# Fitting an antibody to a cytochrome b5 fold

A histidine at the head of a His-Pro-Gly-Gly loop is the landmark of this site. It belongs to the target, a cytochrome b5 heme-binding domain-containing protein from Protostomia. The binder is an antibody Fv. Every structure and outcome here is computed, and none has been measured.

Target sequence: MASPRKVSFQELSKHASKDDLWLAIDGNVYDMTQYLSGHPGGLAMLKQAGKDATSNFKLVSAHCTVTKYIEDVLDRRFVGELNKEH

Starting design: VH: QVQLQQSGPGLVKPSQTLSLTCGISGDSITSSFITWNWLRQSPSRGLEWLGRTFYNSKWKNDYAVSMKSRITINPDTSRNQFSLQLNSVTPEDTAVYYCARSRLLDFLSPSRPFDVWGRGTLVTVSS VL: QSVLTQPPSASGTPGQRVTISCSGSSSNIGADFVNWYQQVPGKPPKLLIYYDDQRPSGVSDRFSGSKSGTSASLAISGLQSEDEADYYCEAFDTSLLEAVFGGGTKLTVL

Structure prediction before any mutation:
Amino acid sequence: MASPRKVSFQELSKHASKDDLWLAIDGNVYDMTQYLSGHPGGLAMLKQAGKDATSNFKLVSAHCTVTKYIEDVLDRRFVGELNKEH
Amino acid sequence: QVQLQQSGPGLVKPSQTLSLTCGISGDSITSSFITWNWLRQSPSRGLEWLGRTFYNSKWKNDYAVSMKSRITINPDTSRNQFSLQLNSVTPEDTAVYYCARSRLLDFLSPSRPFDVWGRGTLVTVSS
Amino acid sequence: QSVLTQPPSASGTPGQRVTISCSGSSSNIGADFVNWYQQVPGKPPKLLIYYDDQRPSGVSDRFSGSKSGTSASLAISGLQSEDEADYYCEAFDTSLLEAVFGGGTKLTVL
Repeated sequence: MASPRKVSFQELSKHASKDDLWLAIDGNVYDMTQYLSGHPGGLAMLKQAGKDATSNFKLVSAHCTVTKYIEDVLDRRFVGELNKEH
Repeated sequence: QVQLQQSGPGLVKPSQTLSLTCGISGDSITSSFITWNWLRQSPSRGLEWLGRTFYNSKWKNDYAVSMKSRITINPDTSRNQFSLQLNSVTPEDTAVYYCARSRLLDFLSPSRPFDVWGRGTLVTVSS
Repeated sequence: QSVLTQPPSASGTPGQRVTISCSGSSSNIGADFVNWYQQVPGKPPKLLIYYDDQRPSGVSDRFSGSKSGTSASLAISGLQSEDEADYYCEAFDTSLLEAVFGGGTKLTVL
């Protein structure tokens, strides 16, 4: 039995470059470096690097839903849960 | 209004290189969330995606597996256009070739509808 | 053969509702969105439905899309003679890492 890692805003913010890119979506932190480097939206995601991208993600999504493909992309890159309280 | 203008020869001999160009008006070739694609259509194989180019801090290309050994797609930012080169063509490469824009509306989804198409260029490969 | 399977033809009379099916797999339709294109003979394809069920500006609400499991469907209500065209489904395939198309359905309006 393993609890998910807790990731502070401070730790998240350290991963804010094209070569080390974490972001948070819906309270979960993901290492998106390799996925976004080859993705046409990667430049827009650099603006969210090291931040909570939930609002930006939902604003860009056409359906506000997550397909099975996107679920798998995120699950494979999961780092931990965001601790917004610090 | 985004428009794509295709140009290139319609007849190519076997073993030669097919070359086409697609000019872009009303959009920038470096636009975020946009990929620039080549497709083709033939009676025997229907619609096929061949590959794309796009800008993400540098130029990236993705090619269909069946085409990787023969295809090159090159952007030209100064002319706001992109090209297709297909080497070593055979009669099976005879098709109508299209350039097309994909607009990505979900920044994580790989599904990219082709929302703007060129008029098509019939390329016949024959001796 | 095309990766996605469509019936090669469909027909209806003016005013009817016609559906066109598109069958795929867990690596494409079951994993991501489906797009639909209309192609009038001699013209390039035109985006008709994107992201399963969304209509671009200028596309009639007589056209609708749906998806269940690994299958998608395009419905055309109030069939009109100008709907006579070829219709293609398209999806991203996660195994091939490519856009894949159906073989097309020729719709005839009787």

Numbering runs sequentially along each chain, not by an antibody scheme. Binder residues are marked VH or VL, and unmarked residues are the target's. Each mutant is built from and compared with the current lead, initially the starting design.

## CDR-H3 and the light-chain edge

Problem. VH Phe107 lies against Met45, Asn56 and Phe57, its backbone hydrogen-bonded to His39. VH Leu105 grazes Val60, VH Ser109 grazes Tyr35, His39 and Ile70, and VL Phe92 rests on Tyr69. Should I prioritize VH p.Leu105Lys + p.Phe107Tyr + p.Ser109Asn + VL p.Phe92Ile?

Solution. No, predicted binding falls. The mutant has no reliable pose. Added polarity beside a greasy surface may be responsible, but no mutation is isolated.

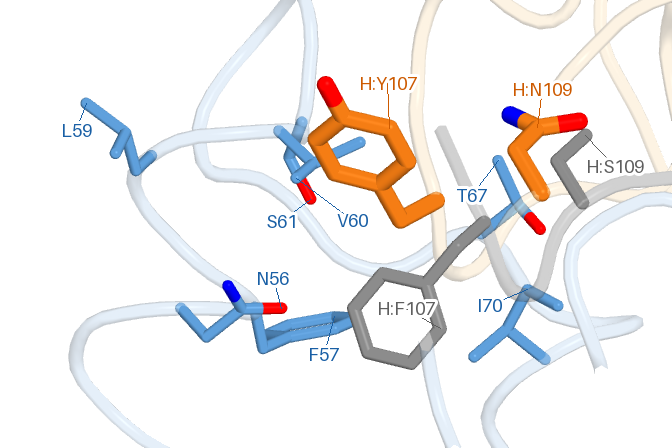
VH p.Phe107Tyr + p.Ser109Asn overlaid on the earlier pose near Asn56, Phe57 and Ile70, with old side chains gray, new ones orange and target residues blue. The close-ups each come from a single predicted structure, whose polar contacts are dashed; the discussion ignores those that don't recur across predictions.

Problem. With the same starting contacts, what happens if we go with VH p.Leu105Asp + p.Phe107Leu?

Solution. Predicted binding is roughly unchanged, so the lead stays. The pose differs: VH Leu107 meets Tyr35, Met45 and Ile70 without the His39 bond, while VH Asp105 still brushes Val60. Alternative hydrophobic packing may compensate.

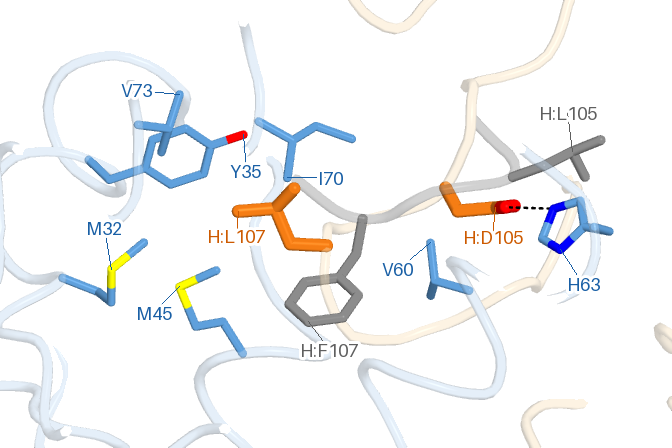
VH p.Phe107Leu + p.Leu105Asp with Tyr35, Met45, Val60 and Ile70.

Problem. VH Ser57 skims Leu43. VL Ala31 bonds backbone to backbone with Tyr69, which VL Phe92 and VL Thr94 also touch. Could VH p.Ser57Met + VL p.Ala31Gln + p.Phe92Ile + p.Thr94Glu give a tighter hold?

Solution. No, the predicted hold is looser, with no dependable pose. Reworking so much of Tyr69's surroundings may unsettle this edge.

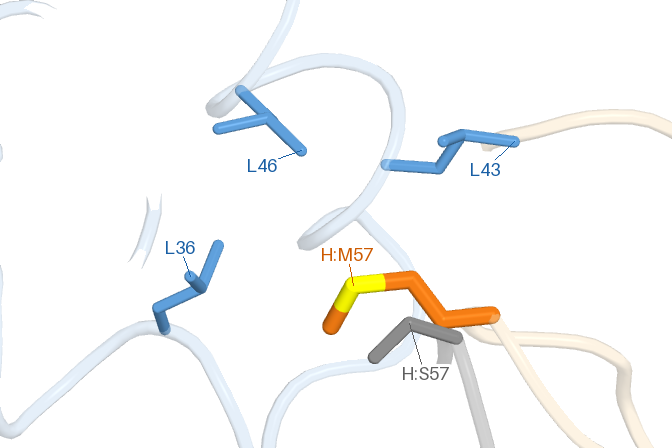
VH p.Ser57Met with Leu36, Leu43 and Leu46.

## Around the His39–Pro40 loop

Problem. VH Tyr55 leans on Leu43, while VH Arg112 has no lasting target contact. How does VH p.Tyr55Gln + p.Arg112Ile affect recognition?

Solution. Predicted recognition improves, and this becomes the current lead. VH Gln55 only brushes Leu43, but VH Ile112 reaches Pro40, and VL Ala31 and VL Asp32 gain hydrogen bonds to Thr67. Shedding two long side chains may let the Fv seat better.

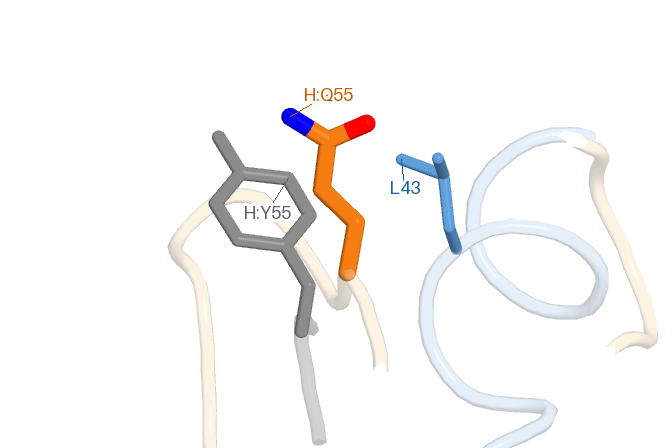
VH p.Tyr55Gln with Leu43.

Problem. VH Asn56 hydrogen-bonds to the backbone of Leu36, Ser37, His39 and Leu43 and touches Gly42. VH Gln55 grazes Leu43, VH Ile112 meets Pro40, and VL Gln54 meets Ala62. Is VH p.Gln55Tyr + p.Asn56Asp + p.Ile112Gly + VL p.Gln54Glu a gain or a loss?

Solution. Seemingly a large predicted loss, with no trustworthy pose. VH Asp56 is a plausible cause, since an amide can donate hydrogen bonds to backbone carbonyls whereas a carboxylate repels them.

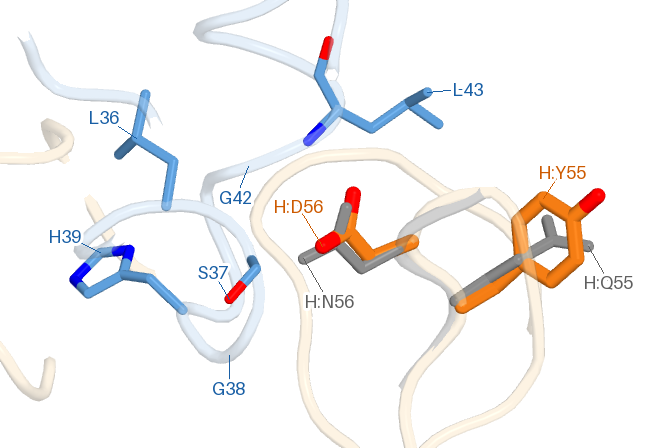
VH p.Asn56Asp + p.Gln55Tyr overlaid on the earlier pose near Leu36, Ser37, His39 and Leu43.

Problem. VH Phe33 in CDR-H1 sits against Ala44, and VL Gly30 just reaches Lys68. Should I prioritize VH p.Phe33Val + VL p.Gly30Ser?

Solution. Yes, predicted binding rises, and both mutations join the lead. VH Val33 lightly touches Pro40 and Ala44, and VL Ser30 grazes Lys68. VH Phe107 trades Phe57 for Ala44, while the VH Leu108 backbone gains a bond to His39. Removing the ring may give CDR-H3 room.

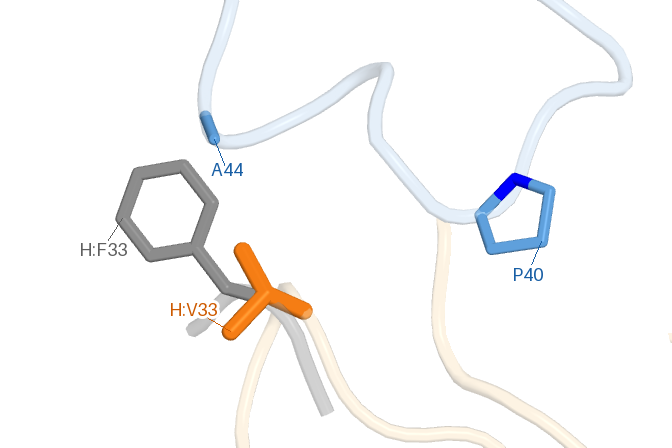
VH p.Phe33Val with Pro40 and Ala44.

Problem. VH Phe54 covers His39 and Pro40, and VH Leu105 contacts Val60. VH Asp106 skims Phe57, Val60 and Ser61, and VL Phe33 lies on Cys64 and Thr67. What happens with VH p.Phe54Leu + p.Leu105Ile + p.Asp106Ala + VL p.Phe33Leu?

Solution. Predicted binding gets much weaker. VL Leu33 keeps its partners, but VH Leu54 retains only Pro40, and VH Ile105 and VH Ala106 make only glancing contacts. VH Phe107 loses its His39 bond and VH Leu108 leaves Ile70. Despite gains elsewhere in CDR-H2, a poorer fit around His39 may be costly.

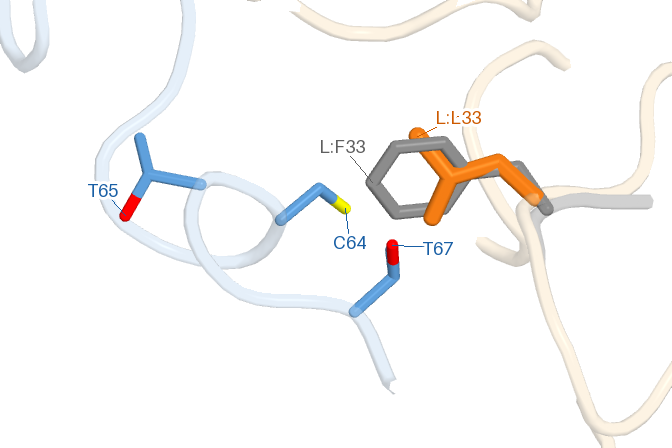
VL p.Phe33Leu with Cys64, Thr65 and Thr67.

Problem. Besides VH Phe54 on His39 and Pro40, the lead has VH Ser57 grazing Lys18 and Leu43, VH Ile112 on Pro40, and VL Asp32 hydrogen-bonded to Thr67. Could VH p.Phe54Tyr + p.Ser57Val + p.Ile112Gly + VL p.Asp32Leu tighten the hold?

Solution. Yes, the predicted hold is far tighter, making this the current lead. VH Tyr54 keeps both partners, VH Val57 finds Leu36, and VL Leu32 spans Thr67 and Tyr69. VH Gly112 gives up Pro40, which VH Arg52 now touches. VH Val33 gains Leu59 and VH Gln55 settles on Leu43. The added nonpolar contact probably outweighs lost hydrogen bonds to Ser37, His39 and Thr67, though the credit cannot be divided.

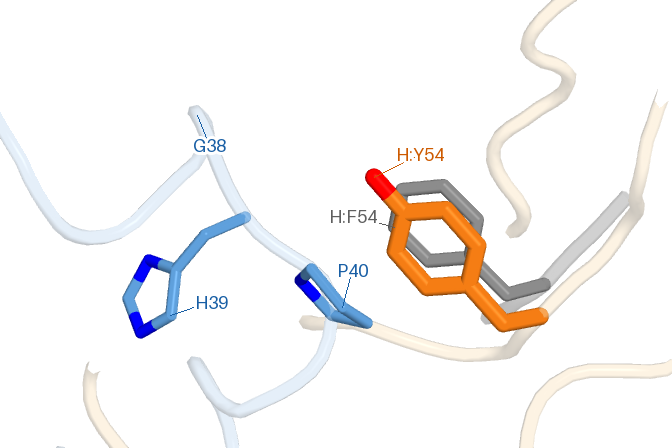
VH p.Phe54Tyr with Gly38, His39 and Pro40.

## The hydrophobic pocket and its rim

Problem. VH Phe107 now nestles among Leu23, Ala44, Met45, Gln48, Ala53, Asn56 and Phe57, with backbone bonds to His39 and Phe57. VL Ala31 bonds to the backbone of Lys68 and Tyr69. How does VH p.Phe107Leu + VL p.Ala31Asp affect recognition?

Solution. Predicted recognition suffers. These backbone bonds survive, but VH Leu107 loses Leu23, Met45, Gln48 and Ala53, and VH Val57 leaves Leu36. Leucine probably underfills the pocket in this pose, although it was tolerated in a different one.

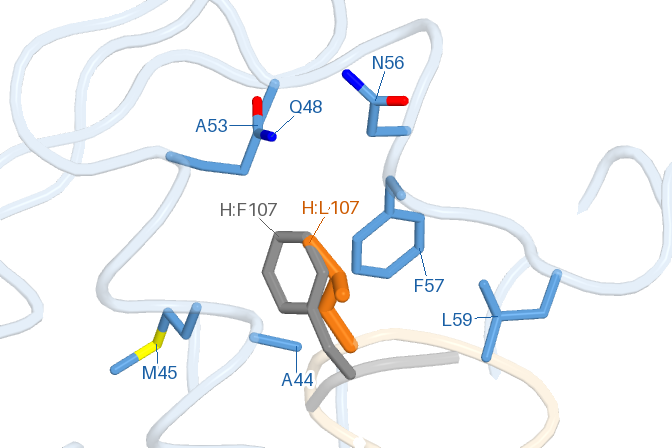
VH p.Phe107Leu with Ala44, Met45, Gln48, Ala53, Asn56 and Phe57.

Problem. VH Leu105 rests on Val60 and bonds backbone to backbone with Leu59. VH Tyr54 contacts His39 and Pro40, VH Val57 contacts Leu36, and VL Leu32 contacts Thr67 and Tyr69. Is VH p.Tyr54Phe + p.Val57Ser + p.Leu105Pro + VL p.Leu32Asp a gain or a loss?

Solution. Seemingly a heavy predicted loss, and the pose is uncertain. Three mutations undo earlier changes, and proline, rigid and lacking a backbone NH, may disrupt the pairing with Leu59.

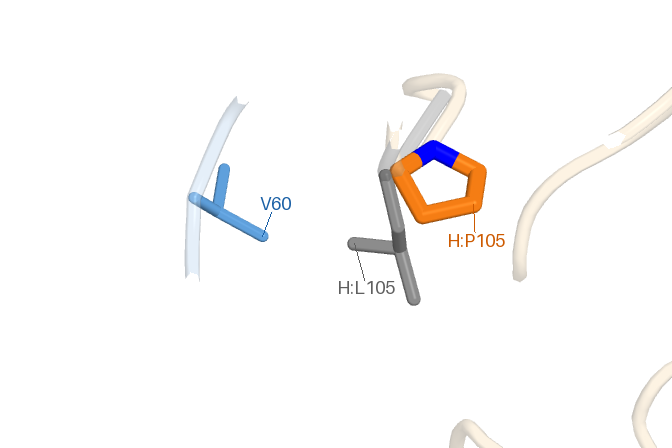
VH p.Leu105Pro overlaid on the earlier pose beside Val60.

Problem. Flanking VH Leu105 and its Leu59 and Val60 contacts, VH Leu104 touches Pro40 and VH Asp106 touches Phe57. VL Ser30 hydrogen-bonds to Lys68. Should I prioritize VH p.Leu104Ala + p.Leu105Val + p.Asp106Phe + VL p.Ser30Arg?

Solution. No, predicted binding falls sharply, leaving no credible pose. Three consecutive substitutions may reshape CDR-H3, and arginine brings like charge near Lys68.

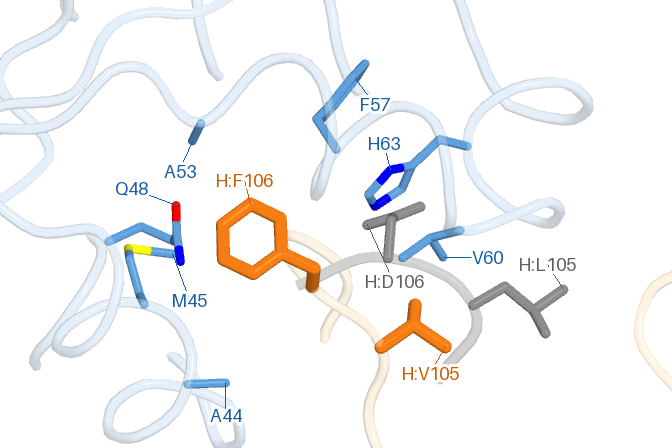
VH p.Asp106Phe + p.Leu105Val with Met45, Phe57, Val60 and His63.

Problem. VH Thr35 abuts Pro40. VH Asn56 touches Gly42 and bonds to the backbone of Leu36 and His39. What happens with VH p.Thr35Ile + p.Asn56Gln?

Solution. Nothing much is predicted to change, and the lead stays. VH Ile35 keeps Pro40, while VH Gln56 keeps only the His39 bond. VH Ser32 gains Leu43 and Ala44, perhaps offsetting lost contacts with Pro40, Leu36 and Met45 elsewhere. Retaining an amide may explain the tolerance.

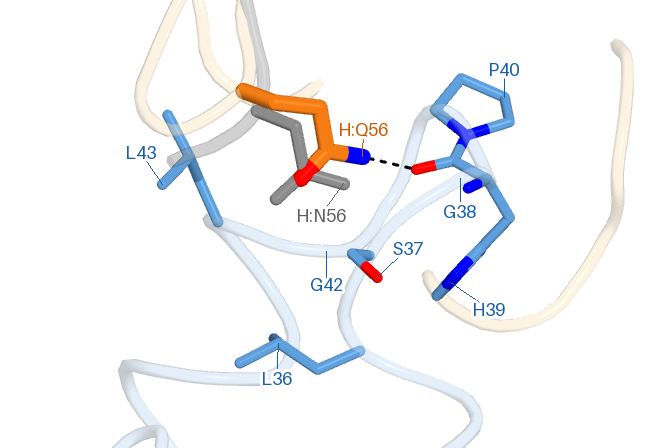
VH p.Asn56Gln with Leu36, His39 and Gly42.

## The Cys64–Tyr69 stretch and neighbouring loops

Problem. VL Tyr51 lies against Cys64 and bonds to the Thr65 backbone, and VL Leu32 covers Thr67 and Tyr69. VH Leu108 contacts Tyr35, Met45, Phe57, Ile70 and Leu74, with a backbone bond to Tyr35, while VH Leu105 holds Leu59 and Val60. Could VH p.Leu105Ile + p.Leu108Val + VL p.Leu32Pro + p.Tyr51Gln tighten the hold?

Solution. No, the predicted hold is much looser. VH Val108 adds a His39 bond but misses Met45 and Leu74, and VH Ile105 loses the Leu59 bond. VL Gln51 disengages, VL Pro32 only grazes its partners, and CDR-L1's bonds to Lys68 and Tyr69 vanish. Valine's shorter reach and proline's rigidity probably both contribute.

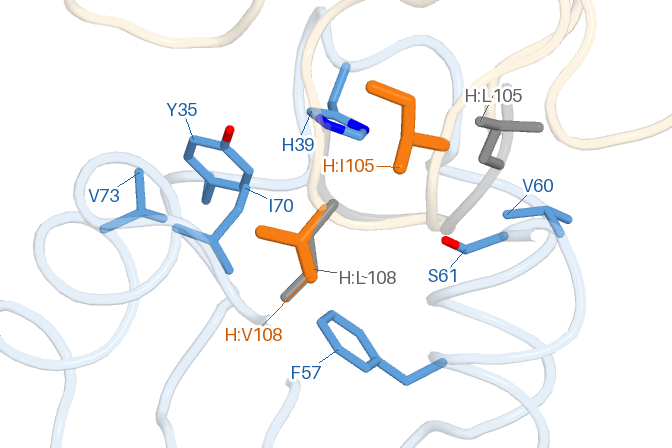
VH p.Leu108Val + p.Leu105Ile with Tyr35, Phe57, Val60 and Ile70.

Problem. VH Pro110 touches Tyr69, VL Ser30 bonds to Lys68, VL Leu32 covers Thr67 and Tyr69, and VL Tyr51 holds Cys64 and Thr65. How does VH p.Pro110Lys + VL p.Ser30Arg + p.Leu32Ile + p.Tyr51Arg affect recognition?

Solution. Predicted recognition suffers. VL Arg51 preserves the tyrosine's contacts, and VH Lys110 adds a bond to the Gly38 backbone. However, VL Arg30 touches Lys68 without bonding, VL Ile32 loses Thr67, and CDR-H2 sheds contacts with Pro40 and Leu36. Extra positive charge near Lys68 may be unwelcome.

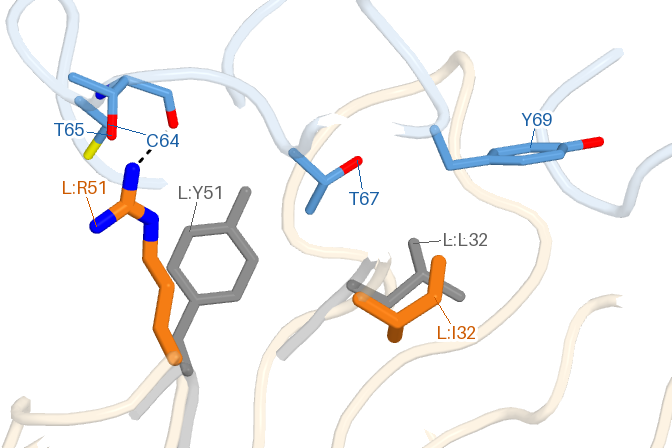
VL p.Tyr51Arg + p.Leu32Ile with Cys64, Thr65, Thr67 and Tyr69.

Problem. VH Leu104 touches Pro40, VL Ser30 bonds to Lys68, VL Tyr51 holds Cys64 and Thr65, and VL Gln54 skims His63. Is VH p.Leu104Phe + VL p.Ser30His + p.Tyr51Ile + p.Gln54Ser a gain or a loss?

Solution. Seemingly a large predicted loss. VH Phe104 and VL His30 make no lasting contact, while VL Ile51 meets Leu43 and VL Ser54 brushes it. That change of partners suggests the Fv has shifted after losing its anchors.

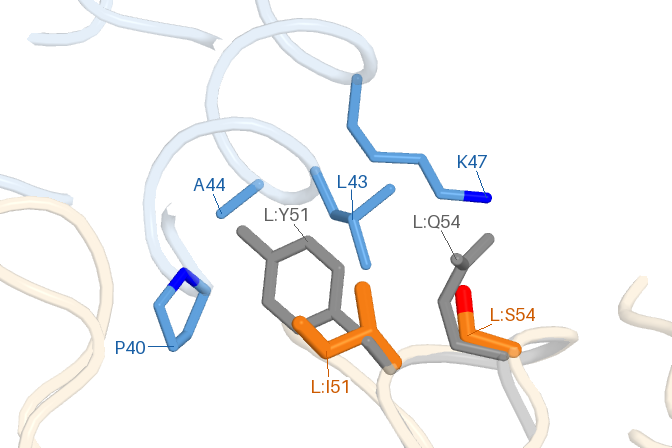
VL p.Tyr51Ile + p.Gln54Ser near Pro40, Leu43, Ala44 and Lys47, with the old binder overlaid on the new pose.

Problem. VH Tyr54 covers His39 and Pro40, VH Leu104 touches Pro40, VH Phe107 fills its pocket, and VL Tyr51 holds Cys64 and Thr65. Should I prioritize VH p.Tyr54Phe + p.Leu104Ser + p.Phe107Tyr + VL p.Tyr51Phe?

Solution. No, predicted binding falls. VH Phe54 keeps its partners, but VH Ser104 only grazes Pro40. VH Tyr107 exchanges Leu23 and Ala53 for Gly41 and Val60 and loses the Phe57 backbone bond. VL Phe51 moves to His63 and Thr67. A hydroxyl may be unwelcome in the pocket yet useful near Thr65.

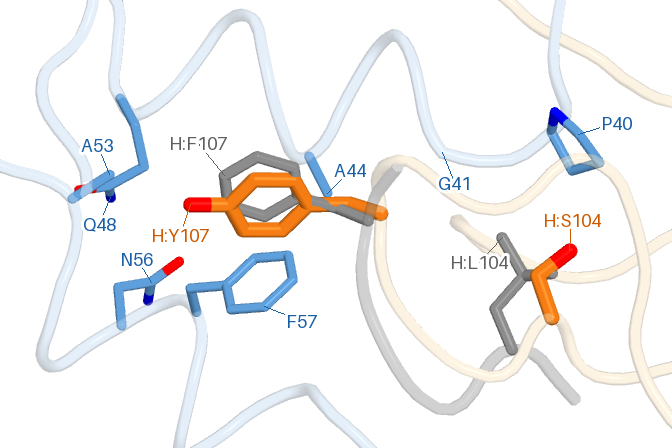
VH p.Phe107Tyr + p.Leu104Ser with Pro40, Gly41, Ala53 and Phe57.

Problem. With VH Leu104 still on Pro40 and VL Tyr51 on Cys64 and Thr65, what happens if we go with VH p.Leu104Tyr + VL p.Tyr51Pro?

Solution. Predicted binding gets weaker. VH Tyr104 keeps Pro40, but VH Arg52 loses it. VL Pro51 keeps Cys64 without the Thr65 bond, and VL Phe33 gains Thr67. Either the missing hydrogen bond or crowding at Pro40 could explain the drop.

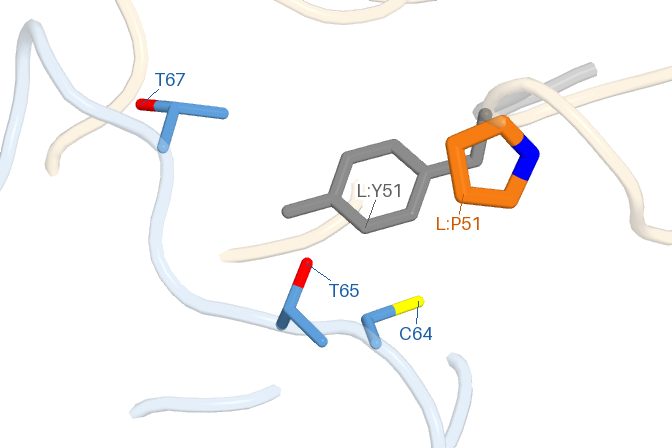
VL p.Tyr51Pro with Cys64, Thr65 and Thr67.

## What the site asks of a binder

The best design carries VH p.Phe33Val + p.Phe54Tyr + p.Tyr55Gln + p.Ser57Val + p.Arg112Gly + VL p.Gly30Ser + p.Asp32Leu. Its predicted binding is far better than the start's, and its interface is confidently modelled.

Final design: VH: QVQLQQSGPGLVKPSQTLSLTCGISGDSITSSVITWNWLRQSPSRGLEWLGRTYQNVKWKNDYAVSMKSRITINPDTSRNQFSLQLNSVTPEDTAVYYCARSRLLDFLSPSGPFDVWGRGTLVTVSS VL: QSVLTQPPSASGTPGQRVTISCSGSSSNISALFVNWYQQVPGKPPKLLIYYDDQRPSGVSDRFSGSKSGTSASLAISGLQSEDEADYYCEAFDTSLLEAVFGGGTKLTVL

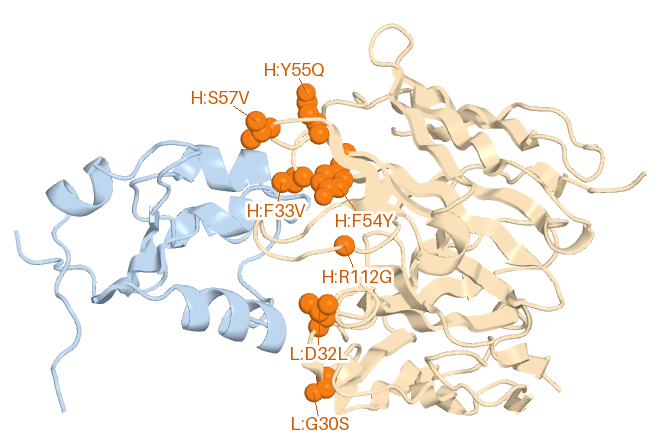
The final complex, with the target pale blue, the binder pale orange and side chains that differ from the start as orange spheres.

The predictions favor a hydrophobic CDR-H3 tip: VH Phe107 reaching toward Leu23 and Ala53, VH Leu108 spanning Tyr35 to Leu74, and VH Leu105 beside Val60 with its backbone paired to Leu59. Around His39 and Pro40, they favor an aromatic at VH 54, an amide at VH 56 and leucine at VH 104, with compact valines at VH 33 and VH 57. Along Cys64 to Tyr69, they favor VL Tyr51 and VL Ser30 as hydrogen-bond partners and VL Leu32 as nonpolar cover.

Since mutations always come in groups, each preference remains an inference. With that caveat, the predictions argue against a carboxylate at VH 56, shorter or hydroxyl-bearing replacements at the CDR-H3 tip, arginine beside Lys68, and proline at VH 105, VL 32 or VL 51.